Q: The target is an SDR family oxidoreductase from Chloroflexota.

Target sequence: MDDANYKGQYFACKHALTQMVKQGEGGVVIIVASVTALTGTTPNVSYSTGKAGLVNLARHIAVHDGEQGIRANSICPGALERTPDHDDHPDPEGREETALNRIPLSRLGTPEDIAPFITFLASDKASYATGANFAIDGGLTVI

Starting minibinder: MSRRRRLELELDGGPFSLRARPVSPSIFVVEFFDADGELIAILVVPSDEVDGGEPRFSRAALRAIREILVEALRRLRL

A: Every structure and binding outcome here is a computed prediction, not a measurement.

Q: What would you expect the binder mutation E71D to do to binding?

A: Probably nothing. Glu71, on the binder's helix, rests against target Ala115. The shorter aspartate finds no stable partner and the binder shifts, so that contact seems dispensable. The starting sequence remains the working design.

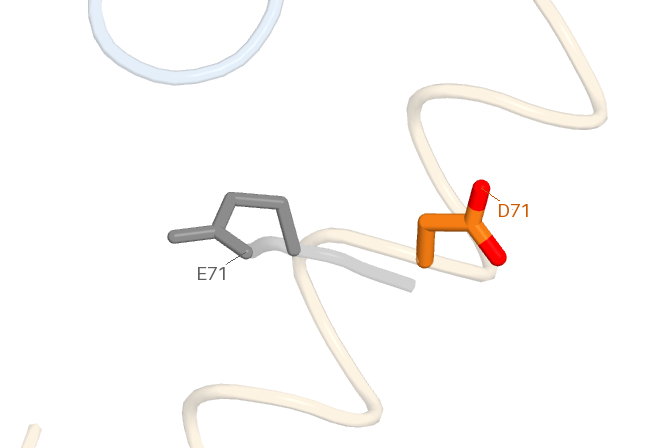
E71D, with the old binder overlaid on the new pose, the old side chain gray and the new orange; target residues, otherwise blue, are too distant to appear. Dashes in these pictures mark polar contacts in a single prediction; the text follows the consensus of the predictions, so the two can differ.

Q: Would L43H with V44A hurt binding?

A: Yes, it's predicted to hurt badly. In binder strand 4, Leu43 touches target Ile30 and Val32, while Val44 pairs with their backbones and touches target Ile31. The variant cannot be placed reliably. Lost hydrophobic packing is a plausible cause, though neither mutation can be singled out.

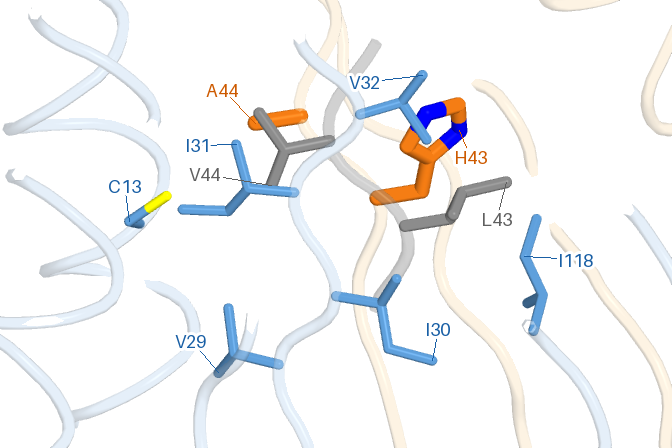
L43H and V44A near target Ile30, Ile31 and Val32.

Q: Is I68N favourable?

A: It's predicted to be neutral, and isn't kept. On the helix, Ile68 nestles against target Pro111, Ala115 and Ile118; polar asparagine gives that up. The binder shifts, perhaps compensating: its Val70 reaches target Glu112, and its Leu73 reaches target Pro111 and Ile114.

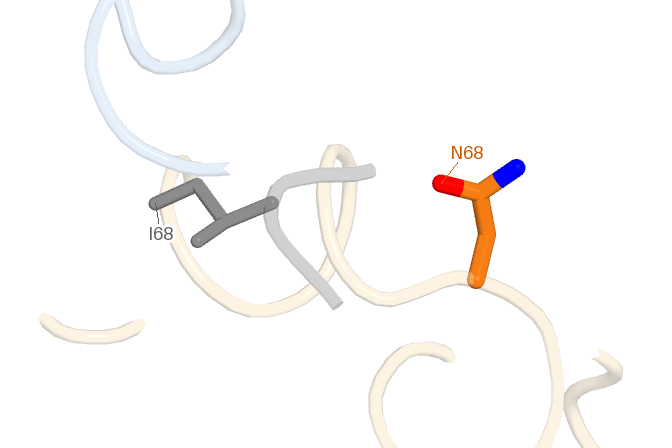
I68N, with the old binder overlaid on the new pose.

Q: What should L76Y do to binding?

A: Probably nothing, so leucine stays. Leu76, late in the helix, touches target Thr119 and Ser123. Tyrosine holds no lasting contact, suggesting this position contributes little.

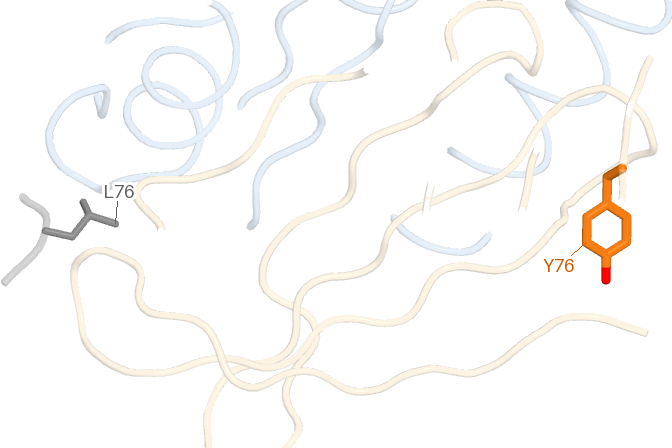
L76Y, with the old binder overlaid on the new pose.

Q: Would I42D with R75Y hurt?

A: Yes, a large loss is predicted, with no dependable binding arrangement. Ile42, in strand 4, lies against target Ala16 and Val29 and pairs with the backbones of Val28 and Ile30. The helix's Arg75 touches target Thr119. Burying aspartate's charge among nonpolar groups is the likelier problem, but the mutations aren't separated.

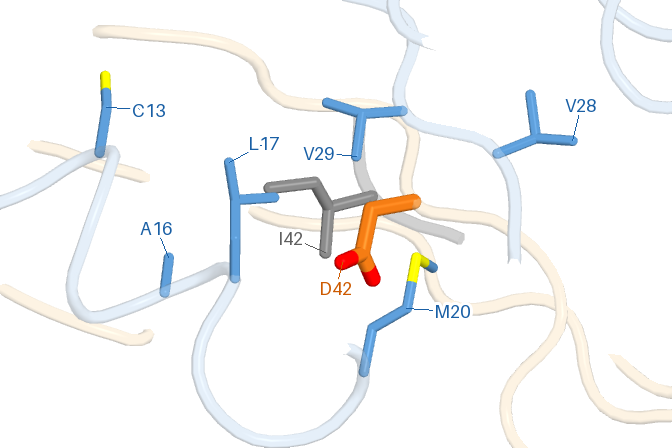
I42D near target Ala16, Met20, Val28 and Val29.

Q: Is L39N a favourable change?

A: No, it's predicted to be unfavourable. The binder's loop residue Leu39 covers target Ala16, Gln19 and Met20. Asparagine keeps the backbone hydrogen bond to target Gln23 and bonds to Gln19, but leaves Ala16 and Met20. Binder Ile68 also loses target Ala115. The polar bond apparently cannot replace the nonpolar packing.

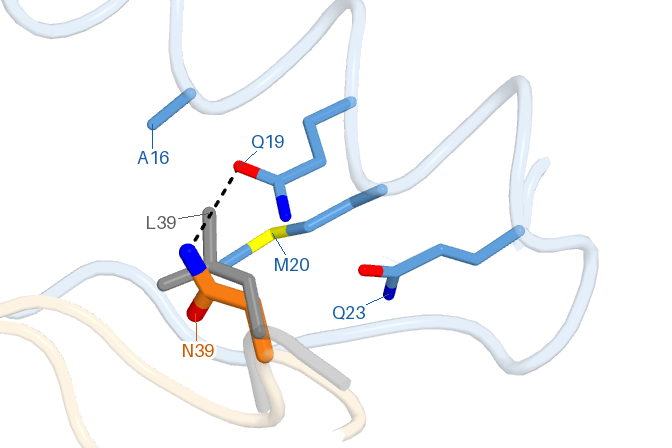
L39N near target Ala16, Gln19, Met20 and Gln23.

Q: What do you expect from P46F?

A: Probably stronger binding. Pro46, in strand 4, touches target Val32 and Leu54. Phenylalanine reaches target Gln9, Ile31, Leu54 and Leu57, plausibly filling a largely hydrophobic pocket. As the binder shifts, its Val45 meets target Val32 and its Asp48 hydrogen-bonds to target Thr36, while its Ile27 and Val44 leave target Gln9 and Ile31, respectively. This becomes the working design.

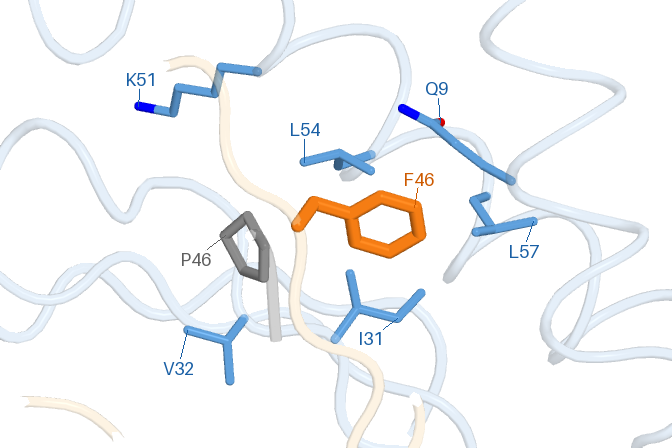
P46F near target Gln9, Ile31, Leu54 and Leu57.

Q: Would E38R with I40V hurt that design?

A: No, it's predicted to help. Loop residue Glu38 touches target Gln23, whereas arginine forms a salt bridge with target Glu25. In strand 4, Val40 keeps isoleucine's backbone pairing with target Val28, and binder Glu71 gains target Pro111. Matching charges could explain the gain, though E38R isn't tested alone. Both mutations join the working design.

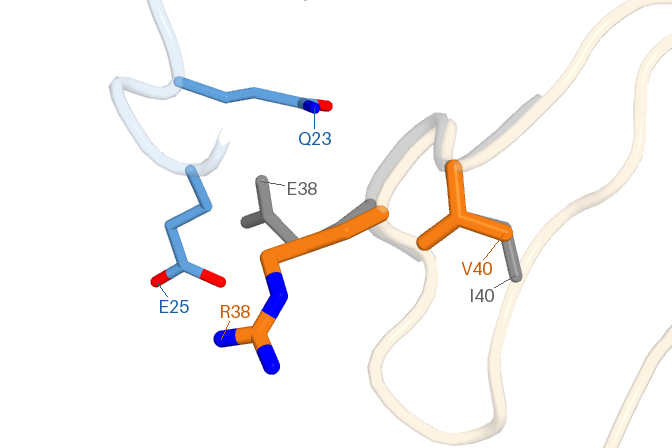
E38R and I40V, with target Gln23 and Glu25.

Q: Is R56E favourable?

A: No, it's predicted to be strongly unfavourable. Neither residue at this loop position steadily contacts the target, so direct contacts don't explain it. Binder Asp48 loses its hydrogen bonds to target Val35 and Thr36, suggesting that the charge reversal disturbs the loop.

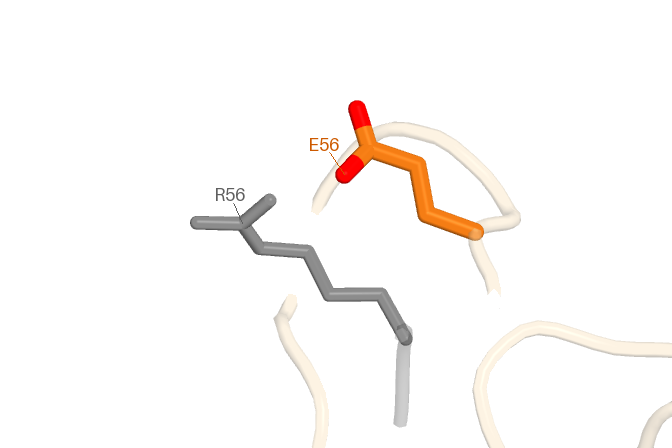
R56E, with the old binder overlaid on the new pose.

Q: What would V50P with A64L do to binding?

A: Probably weaken it greatly. In the loop, Val50 has no regular partner, while proline touches target Tyr47. On the helix, Ala64 sits against target Leu38, while the bulkier leucine meets Pro111 and Ile114 instead. The binder moves, gaining a salt bridge from its Arg63 to target Glu112 but losing contacts with target Cys13, Met20 and Val35. Either mutation might displace it.

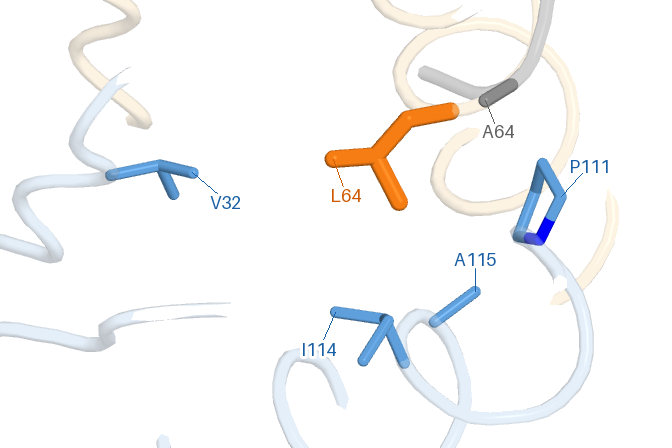
A64L near target Val32, Pro111, Ile114 and Ala115, with the old binder overlaid on the new pose.

Q: Would V44K with R59G hurt?

A: Yes, it's predicted to hurt severely. Val44 touches target Cys13. Lysine preserves that and the strand pairing, but extends to target Gln9, Ile31 and Leu57, while binder Phe46 loses Ile31. Charge in this pocket may be costly. Glycine, replacing an arginine that only grazes target Asp88, could also loosen the helix.

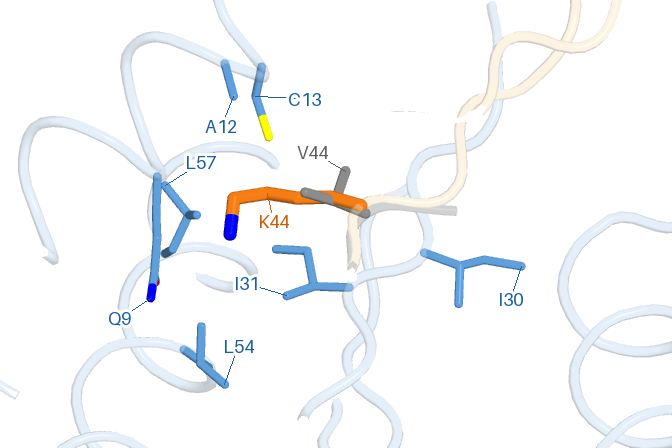
V44K near target Gln9, Cys13, Ile31 and Leu57.

Q: Is I42V with F46L favourable?

A: No, the prediction is unfavourable. Val42 keeps isoleucine's partners, but Leu46 loses target Ile31 and Leu57, despite gaining a backbone bond to Val32. The smaller side chains probably fill the site less well, though their separate effects are unknown.

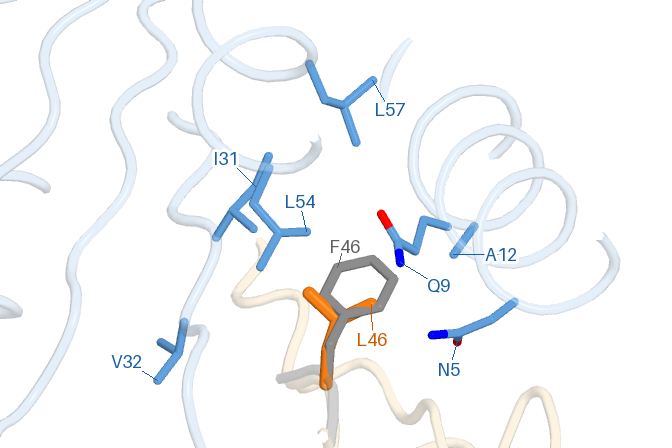
F46L near target Gln9, Ile31, Leu54 and Leu57.

Q: How should R21V with V50P affect binding?

A: It probably weakens it sharply. Arg21, in strand 2, brushes target His15; valine doesn't, and position 50 has no stable partner either way. Binder Asp48 loses its bonds to the backbones of target Val35 and Thr36, and binder Val44 loses target Cys13. Both variants containing Pro50 fare badly, so proline may distort the loop, but it is never isolated.

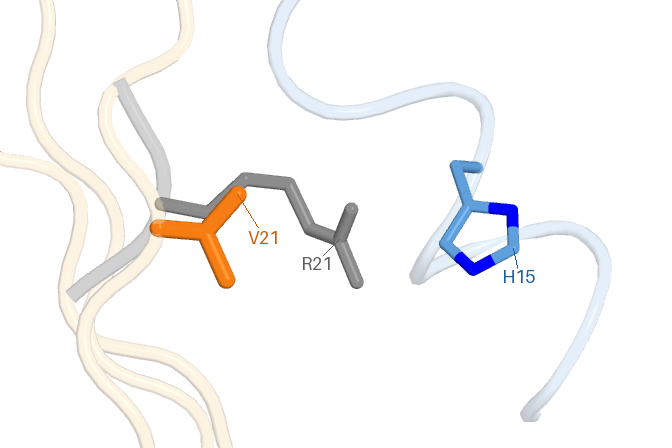
R21V near target His15.

Q: Would E49D hurt?

A: Yes, it's predicted to hurt. Loop residue Glu49 lies against target Val35 and Thr36. Aspartate loses both, and neighbouring Asp48 loses some contact with them too. With charge unchanged, reach seems to matter.

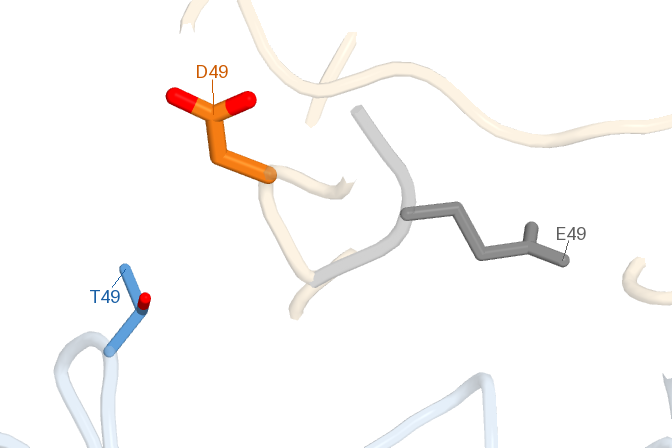
E49D near target Thr49, with the old binder overlaid on the new pose.

Q: Is A60L favourable?

A: No, it's expected to be unfavourable. On the helix, Ala60 skims target Thr39 and His86. Leucine reaches target Asp88 and His89, but binder Arg63 loses His86, and binder Asp48 trades some contact with target Val35 and Thr36 for Ser34. The added bulk may unsettle its surroundings.

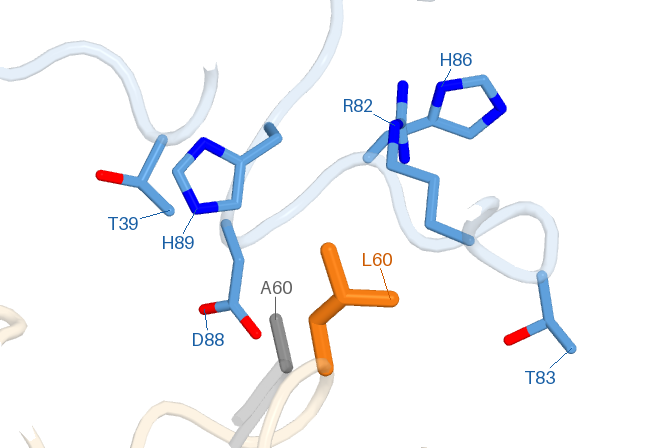
A60L near target Thr39, His86, Asp88 and His89.

Q: What would R21F do to binding?

A: Probably weaken it. Phenylalanine gives up arginine's faint contact with target His15, and binder Ile42 loses target Met20, although binder Phe46 gains a backbone bond to target Val32. These small changes don't clearly explain the result.

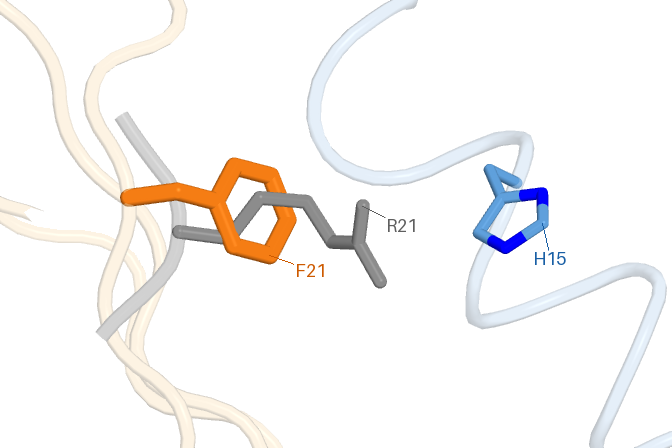
R21F near target His15.

Q: Would E71H hurt?

A: Yes, weaker binding is predicted. Glu71 now touches target Pro111, Glu112 and Ala115. Histidine replaces the like-charge pairing with a hydrogen bond to Glu112, but loses Pro111 and Ala115, while binder Ile68 loses target Leu80. The lost packing may outweigh the relief from repulsion.

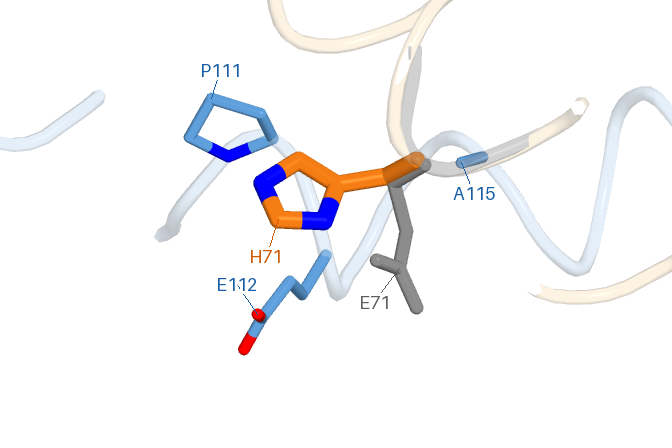
E71H near target Pro111, Glu112 and Ala115.

Q: Which design is best overall?

A: The working design carrying E38R, I40V and P46F. It is predicted to bind far better than the start, with a confidently modelled interface.

Final sequence: MSRRRRLELELDGGPFSLRARPVSPSIFVVEFFDADGRLVAILVVFSDEVDGGEPRFSRAALRAIREILVEALRRLRL

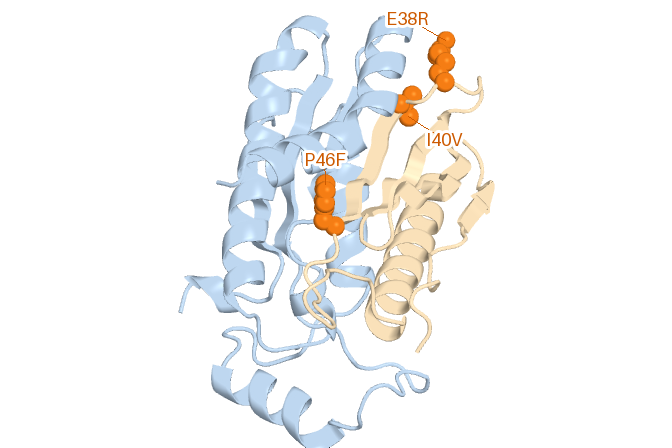
The final complex, with the target pale blue, the binder pale orange and the mutated side chains as orange spheres.

Q: What does this target want from a binder?

A: The predictions favour a binder strand that pairs with the backbones of target Val28, Ile30 and Val32, carrying hydrophobic side chains at binder positions 42 to 44 and a large aromatic at 46. Before that strand, they favour nonpolar Leu39 and, tentatively, a positive residue at 38 facing target Glu25. After it, they favour a loop holding Asp48 and Glu49 against target Val35 and Thr36.

The binder's helix covers the patch around target Pro111 and Ala115. It tolerates changes at 68, 71 and 76 in the starting design, but the improved design prefers glutamate to histidine at 71, and a small residue at 60 and perhaps 64. The predictions argue against replacing Arg21 or reversing Arg56's charge and, from paired mutations only, against charges at 42 or 44 and proline at 50.